Mutational analysis of a nanobody designed against phosphoglycolate phosphatase

The target was phosphoglycolate phosphatase from Gammaproteobacteria.

Target sequence: MLGKPKGILFDLDGTLLDTARDLGNALNWVLSCHQQPTCEYEVYRNIASDGSQGLLEIGFGQRLAQFDLDTLKAQFLARYEQQICIDTVSFDGVTTLIDGLNSANIPWGIVTNKPQWLTELLLPHFTEFDACKVVVSGDTLAKRKPHPLPLTYAADVIDIAPEHIWYIGDAKRDIDAAKAANMTSVVANYGYIGPEHQASSWNADLYIDQPQTILQHL

Starting nanobody, numbered sequentially along the chain: QVQLQESGGGLEQAGDSLRLSCAASGLNLIFARMGWFRQAPGKEREFVAYIYMYYGSTYYTNSVKGRFTISRDNAKNTVYLQMNSLKPEDTAVYYCARVASTIPSELLKRAAYWGQGTQVTVSS

A model of the two together, with the target as the first chain:
């Protein structure tokens, strides 16, 4: 039986926020600008957490070698910036979970590989996150996930020993980071995970299908 | 419950300066954008400026750029609007609010935690 968490840290994309459609829209805009076929949601959803690199790779496929990748990334990020929160919503059950944490006075924060400039544009759209205690973005520190530094830094900010913190994420890098930080590792199965990821092989401490399941452990 | 309280309004002459304050209570809004809006007599409420409380970045409507400065003090959970070179057209009730969206058509619609407002009157 897992011990009760005294603090919780979350990944953002694919864990708190369903960002895939806005990311895919930016991908499809770039594809269209280069007269390439657009990419369906079902194709890009499960790699949405891999950022501009992964999305451009899946969208352009083998044709990617014909283009300047840095130019495509810049176009992708500029378009995403312009339309940062058109279809992005919190996942079902996230508002219930966050309200429960706030009511129980359990401090929580966000650790994401998303760049700070995009995080600062996106996150304020969600007033349900106003009680957040710490935000660590992909370029906030010298290292990002799967390195444990962003997690141990966030633990220091909320002043809770890592062994009493749960980290929730939807990618192997999240589980690897949590283990390296001596935190409880939790997989968000509802996130951007497909069969190809074989998430059961990540050997996380807990797998959740709905965000609010965490409230049962408080 | 989050509450915002504006202060510092008053009667000024054109060319003078005035500083407004907005104190937040009930929650520390460190990762939010906070902003100022204003409503002149007979007009719709309009956006003036916002600041990201943690990151410090700012944005201003064109009519106040170079004259108004938004700032914050996170230790006091407070936002300020320094209004220099006041003009009669700056006469309005000034409101503090949390800014959720940066999209121009949504700035007003999605603003939250509205304060009661403070009157600024600028005579010629």
């Amino acid at each position: 039986m897992l011990g009760k968490p005294k603090g919780i840290l979350f990944d953002l994309d694919g864990t708190l926020l369903d960002t895939a459609r806005d990311l895919g829209n930016a991908l499809n805009w770039v594809l269209s600008c280069h007269q390439q076929p657009t990419c369906e949601y079902e194709v890009y959803r499960n790699i949405a957490s891999d950022g501009s690199q992964g999305l451009l790779e899946i969208g352009f496929g083998q044709r990617l070698a014909q283009f300047d990748l840095d130019t495509l990334k810049a176009q992708f990020l500029a378009r995403y910036e312009q339309q940062i929160c058109i279809d992005t919503v919190s996942f079902d059950g996230v508002t219930t979970l966050i309200d429960g944490l706030n009511s129980a006075n359990i401090p929580w924060g966000i650790v994401t590989n998303k760049p700070q400039w995009l995080t600062e544009l996106l996150l304020p759209h969600f007033t349900e996150f106003d009680a957040c205690k710490v935000v660590v973005s992909g370029d906030t520190l010298a290292k990002r996930k799967p390195h444990p530094l962003p997690l141990t830094y966030a633990a220091d900010v909320i002043d809770i020993a890592p062994e009493h913190i749960w980290y929730i994420g939807d990618a192997k890098r999240d589980i690897d980071a949590a283990k390296a930080a001596n935190m409880t590792s939790v997989v968000a199965n509802y996130g951007y995970i497909g069969p190809e990821h074989q998430a059961s092989s990540w050997n996380a401490d807990l797998y959740i299908d709905q965000p609010q399941t965490i409230l049962q452990h408080l | 419950q989050v509450q915002l309280q504006e202060s510092g309004g008053g009667l000024e002459q054109a060319g003078d300066s005035l500083r407004l304050s907005c104190a937040a209570s009930g929650l520390n809004l460190i990762f939010a954008r906070m902003g100022w809006f204003r409503q002149a007599p007979g007009k719709e409420r309009e956006f003036v400026a916002y600041i990201y409380m943690y990151y410090g970045s700012t944005y201003y409507t064109n009519s106040v750029k170079g004259r108004f400065t938004i700032s914050r003090d996170n230790a006091k959970n407070t936002v300020y609007l320094q209004m220099n070179s006041l003009k009669p057209e700056d006469t309005a009730v000034y409101y503090c609010a949390r800014v959720a969206s940066t999209i121009p058509s949504e700035l007003l619609k999605r603003a939250a935690y509205w304060g009661q407002g403070t009157q600024v009157t600028v005579s010629s």

All structures and binding effects described here were inferred by computation, and none was observed experimentally.

The first variant carried Y52S in the nanobody's CDR2, where the tyrosine had packed against E120 in a helix of the target. The mutation was predicted to favor complex formation. S52 made no lasting contact of its own, but the nanobody's R33 gained a hydrogen bond to the backbone of target E120. Removing the bulky ring may have let the arginine reach the helix more easily. This variant became the parent sequence.

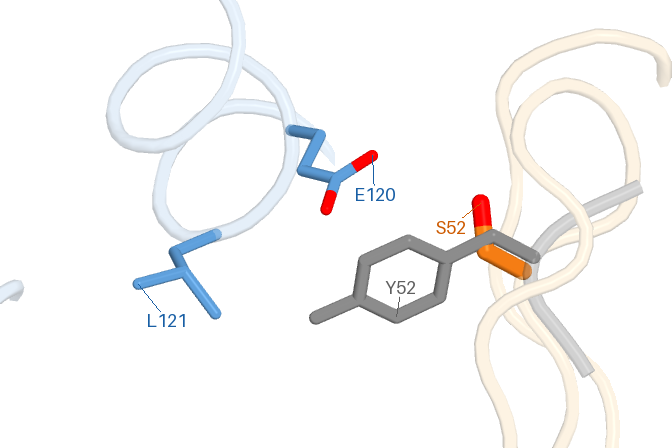
Y52S near target E120 and L121, with the old side chain in gray, the new one in orange and target residues in blue. Each close-up shows one of several predicted models, with close polar atoms joined by dashes; the text counts only contacts that most of the models share.

A100S altered a CDR3 alanine that formed a backbone-to-backbone hydrogen bond with target H125. Predicted affinity fell relative to the parent sequence. The serine kept that bond, and its backbone formed another to H125, so the contacts did not explain the decline. Y52S alone remained the parent sequence.

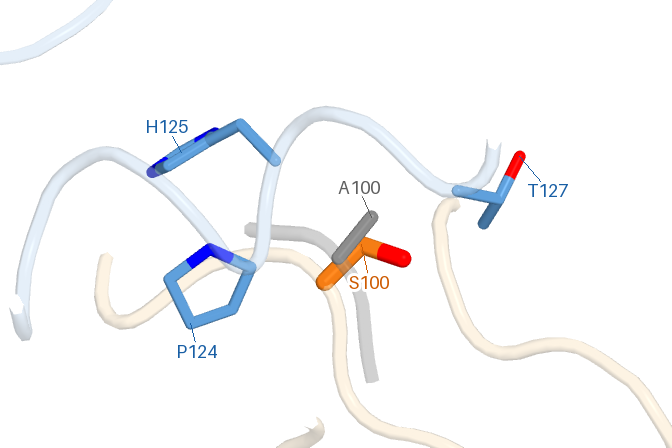
A100S beside target P124, H125 and T127.

R98I replaced a CDR3 arginine that formed a salt bridge with target D130, hydrogen-bonded to the backbone of P124 and packed against P124, T127 and D130. The computed outcome was a large loss in engagement of the target, and the variant could not be placed reliably. Isoleucine is short and nonpolar, so it presumably could supply neither the charge nor the hydrogen bond.

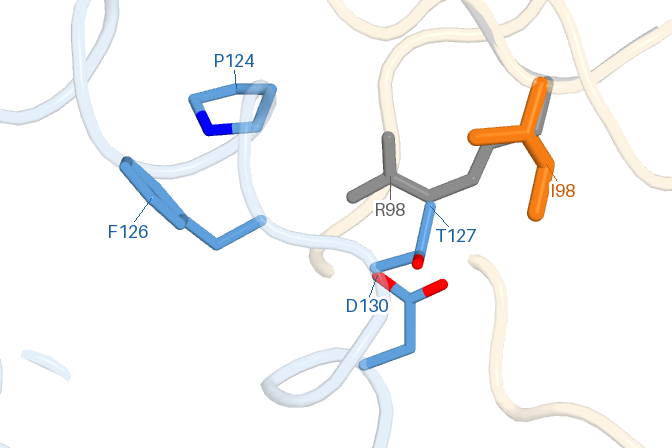
R98I overlaid on the parent's pose, with target P124, F126, T127 and D130.

A32F enlarged a CDR1 residue that only grazed target D130. In the prediction, this mutant looked like a long step backward, with no dependable binding arrangement. The alanine's faint contact did not necessarily mean there was room to spare, and a phenyl ring may have crowded the target or the nanobody's own loops.

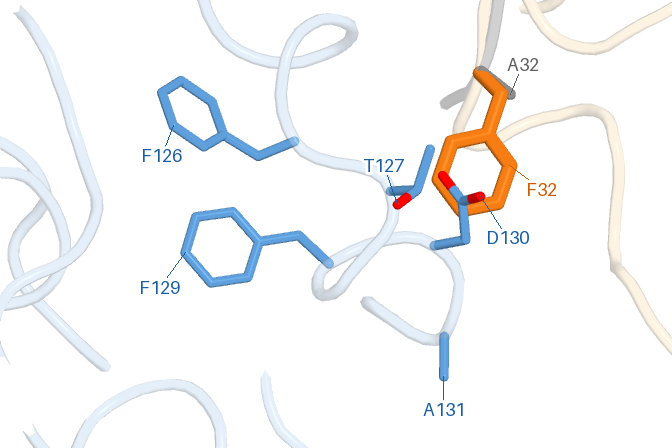
A32F overlaid on the parent's pose, with target F126, T127, F129, D130 and A131.

Y55R exchanged a CDR2 tyrosine that lay against target Q116 and E120. The mutation was predicted to strongly disfavor complex formation, and the modelled complex was uncertain. Although arginine could in principle pair with the glutamate, this part of the helix seemed better served by a flat aromatic ring than by a flexible, charged chain.

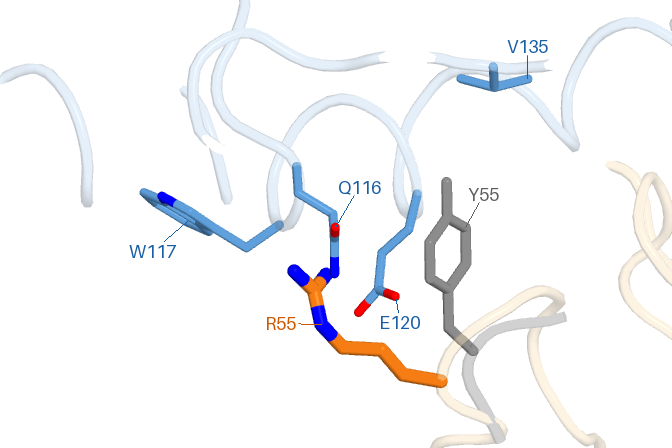
Y55R overlaid on the parent's pose, with target Q116, W117, E120 and V135.

Y113W changed a CDR3 tyrosine that hydrogen-bonded to target D130. Computed affinity dropped sharply from that of the parent sequence, and no trustworthy pose emerged. Tryptophan is also aromatic and can donate a hydrogen bond, but its ring nitrogen probably could not stand in for the hydroxyl at the tip of tyrosine.

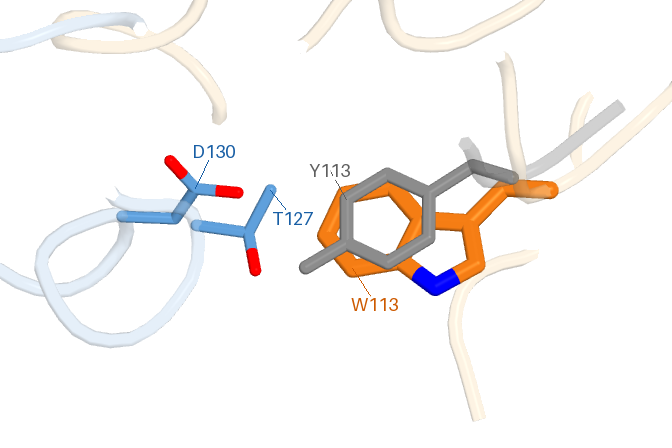
Y113W beside target T127 and D130.

L29F substituted a CDR1 leucine that packed against target D130. The predicted result for target engagement was a major loss, leaving the nanobody's position in doubt. Both side chains are hydrophobic, so shape was the likelier problem: a rigid ring may not have fitted where the branched leucine did.

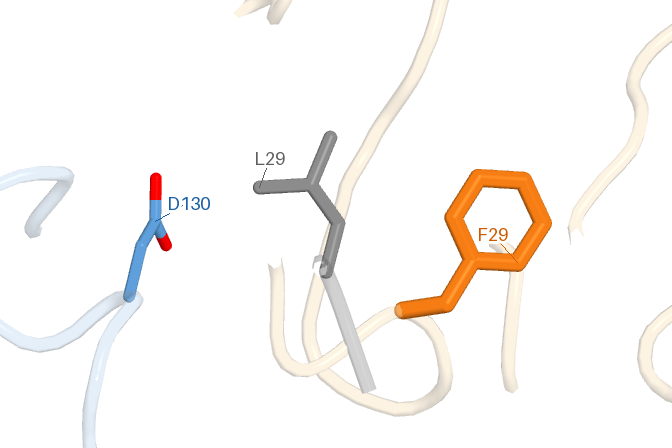
L29F next to target D130.

R98H returned to the CDR3 arginine that linked the backbone of target P124 with the carboxylate of D130. As modelled, the mutant looked far weaker than the parent sequence and had no well-defined pose. Histidine can form hydrogen bonds, but it is shorter than arginine and mostly uncharged at neutral pH, so it probably could not span the same partners.

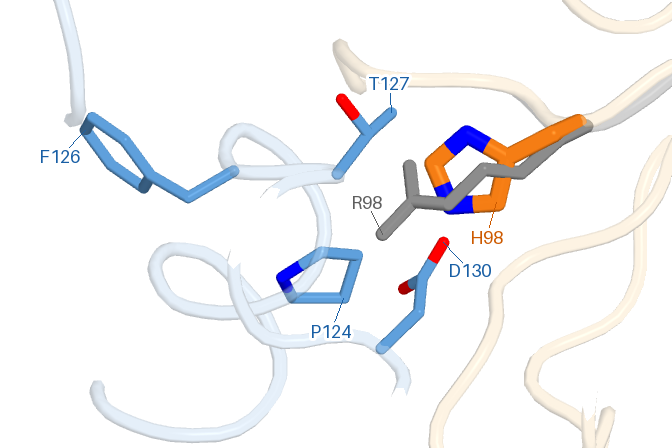
R98H overlaid on the parent's pose, with target P124, F126, T127 and D130.

Y55R+V99I combined replacement of the tyrosine on target Q116 and E120 with a change to a CDR3 valine that brushed target P124. The pair was predicted to weigh heavily against complex formation, and no convincing complex was obtained. Y55R had done the same alone, so V99I evidently offered no rescue, though its own effect remained unknown.

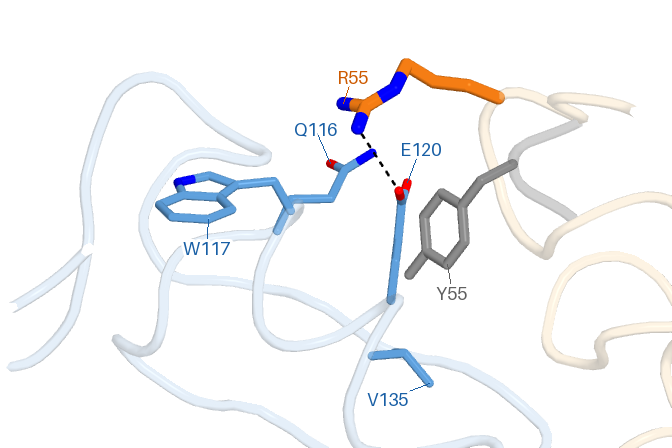
Y55R, from the double mutant, with target Q116, W117, E120 and V135.

R33Y+R98K altered two arginines. R33, in CDR1, hydrogen-bonded to the backbone of target E120 and packed on P124, while R98 engaged target P124, T127 and D130. Predicted affinity fell steeply. Y33 retained the E120 bond and the P124 packing, but K98 kept only the salt bridge to D130. The nanobody shifted, losing the packing of its L27 on target A131, that of its L29 on target D130, and the backbone bond between its A100 and target H125. The two mutations could not be separated, but the result was consistent with position 98 needing arginine's broad guanidinium group as well as its charge.

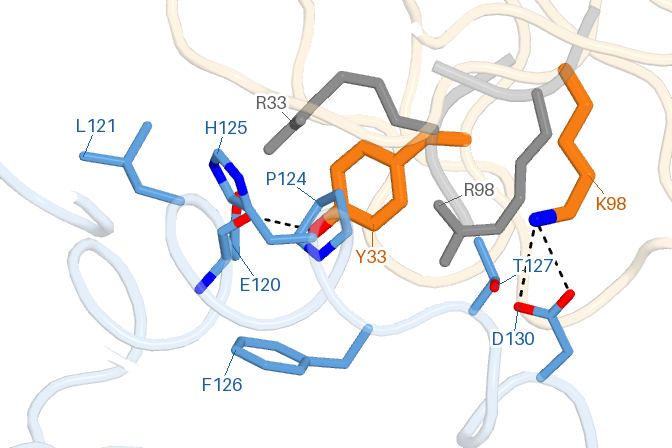
R33Y+R98K with target E120, L121, P124, H125, F126, T127 and D130.

A100G+A112M changed two CDR3 alanines, the first bonded through its backbone to target H125 and the second without a persistent target contact. The modelled outcome for engagement was a severe loss, with no reliable placement on the target. Glycine may have loosened the loop, or methionine may have disturbed its packing, and either or both could have been responsible.

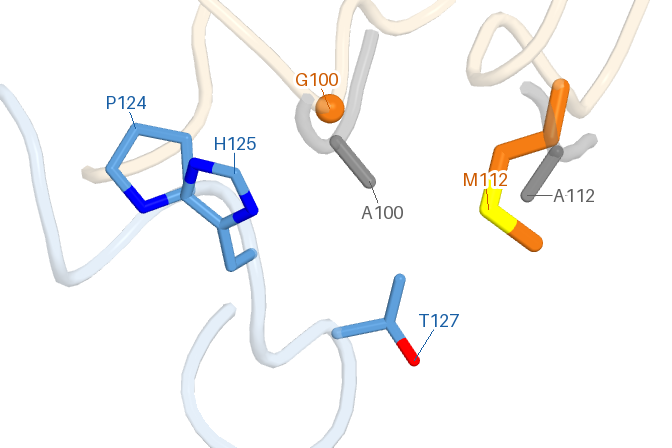
A100G+A112M with target P124, H125 and T127.

I103R+L108E replaced two hydrophobic CDR3 residues, neither of which had been in steady contact with the target. In the prediction, this mutant looked like a large improvement. R103 hydrogen-bonded to the backbone of target I84 and C85 and packed against I86, while E108 still made no sustained contact. Arginine suits an exposed loop because its tip can donate hydrogen bonds to backbone carbonyls while its aliphatic stem rests on a hydrophobic neighbor. These contacts offered a plausible explanation, but neither mutation was tested alone, and E108 may have contributed indirectly. Both were carried forward with Y52S as the new parent sequence.

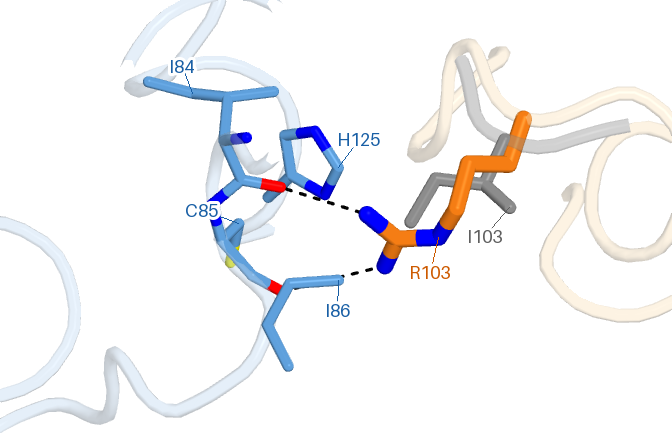
I103R with target I84, C85, I86 and H125.

A32V made a smaller addition than phenylalanine to the CDR1 alanine at the edge of target D130. It was predicted to strongly disfavor complex formation and gave no credible pose. Since valine and phenylalanine had both fared badly, the position appeared to have little room for anything larger than a methyl group.

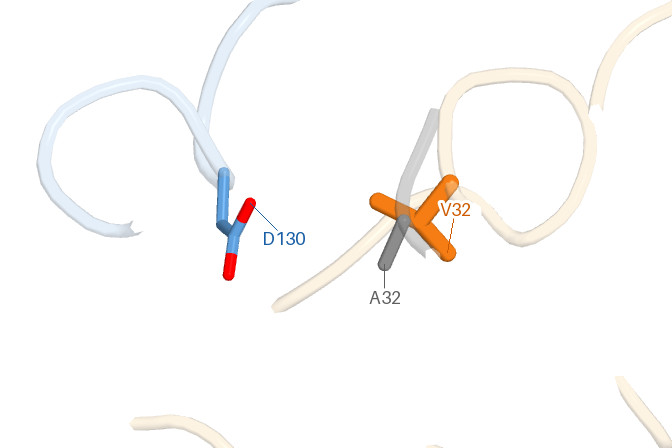
A32V next to target D130.

Y113I placed an aliphatic side chain at the CDR3 position that hydrogen-bonded to target D130. Expected affinity sank far below that of the parent sequence, and the binding geometry was unresolved. The isoleucine side chain cannot form hydrogen bonds. Together with the tryptophan variant, this suggested that both the hydroxyl and the reach of tyrosine mattered.

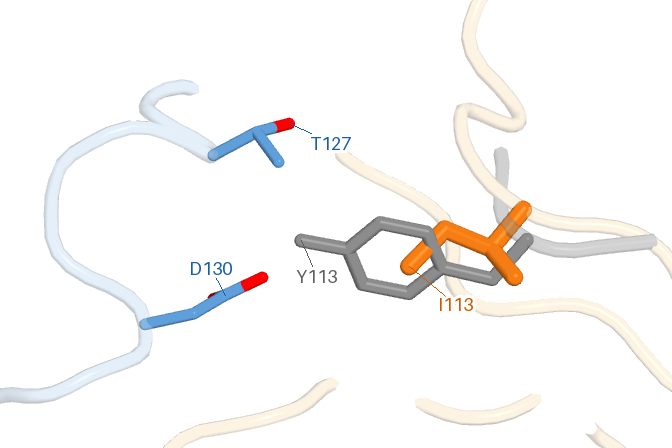
Y113I overlaid on the parent's pose, with target T127 and D130.

F31P replaced a CDR1 phenylalanine that packed on V134 and V135 in a strand of the target. The computed effect on engagement was a large loss, and the nanobody could not be positioned with confidence. Proline offers much less hydrophobic surface and restricts the backbone, so it may have both uncovered the valines and distorted the loop.

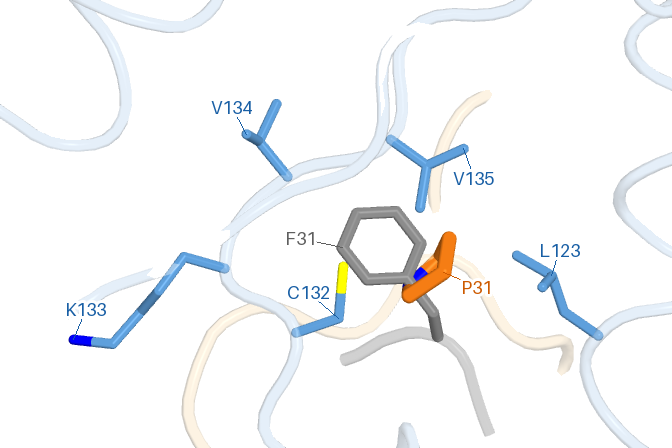
F31P with target L123, C132, K133, V134 and V135.

The best design overall was Y52S+I103R+L108E, which was predicted to bind far better than the starting nanobody and had a confidently modelled interface.

Final sequence: QVQLQESGGGLEQAGDSLRLSCAASGLNLIFARMGWFRQAPGKEREFVAYISMYYGSTYYTNSVKGRFTISRDNAKNTVYLQMNSLKPEDTAVYYCARVASTRPSELEKRAAYWGQGTQVTVSS

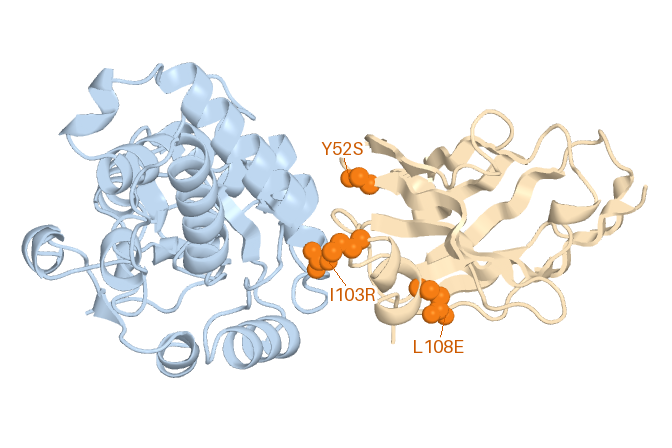
The whole final complex, with the target in pale blue, the nanobody in pale orange and the side chains that differ from the start as orange spheres.

Taken together, the predictions favored a binder that surrounded target D130 while holding the helical stretch from Q116 to H125. Around the aspartate, they called for arginine at nanobody position 98 to form the salt bridge and reach the P124 backbone, tyrosine at 113 as a hydrogen-bond partner, and leucine at 29 for packing. Along the helical stretch, they favored tyrosine at 55 against target Q116 and E120, a small serine at 52, and alanine at 100, which packed on target H125 in the final model. In that model, the nanobody's R33 also bonded to the backbone of target E120 and L121, its S57 to E120 and its R110 to H125.

On the flanks, the preferred design covered target V134 and V135 with F31, packed L27 against target D130 and A131, and reached the target's I84 to I86 loop with R103, accompanied by E108. The predictions argued against enlarging the nanobody's A32 or L29, replacing its R98 or Y113 even with related side chains, and placing arginine at 55 or proline at 31. They favored preserving these existing contacts, making room near target E120 and extending CDR3 toward exposed target backbone.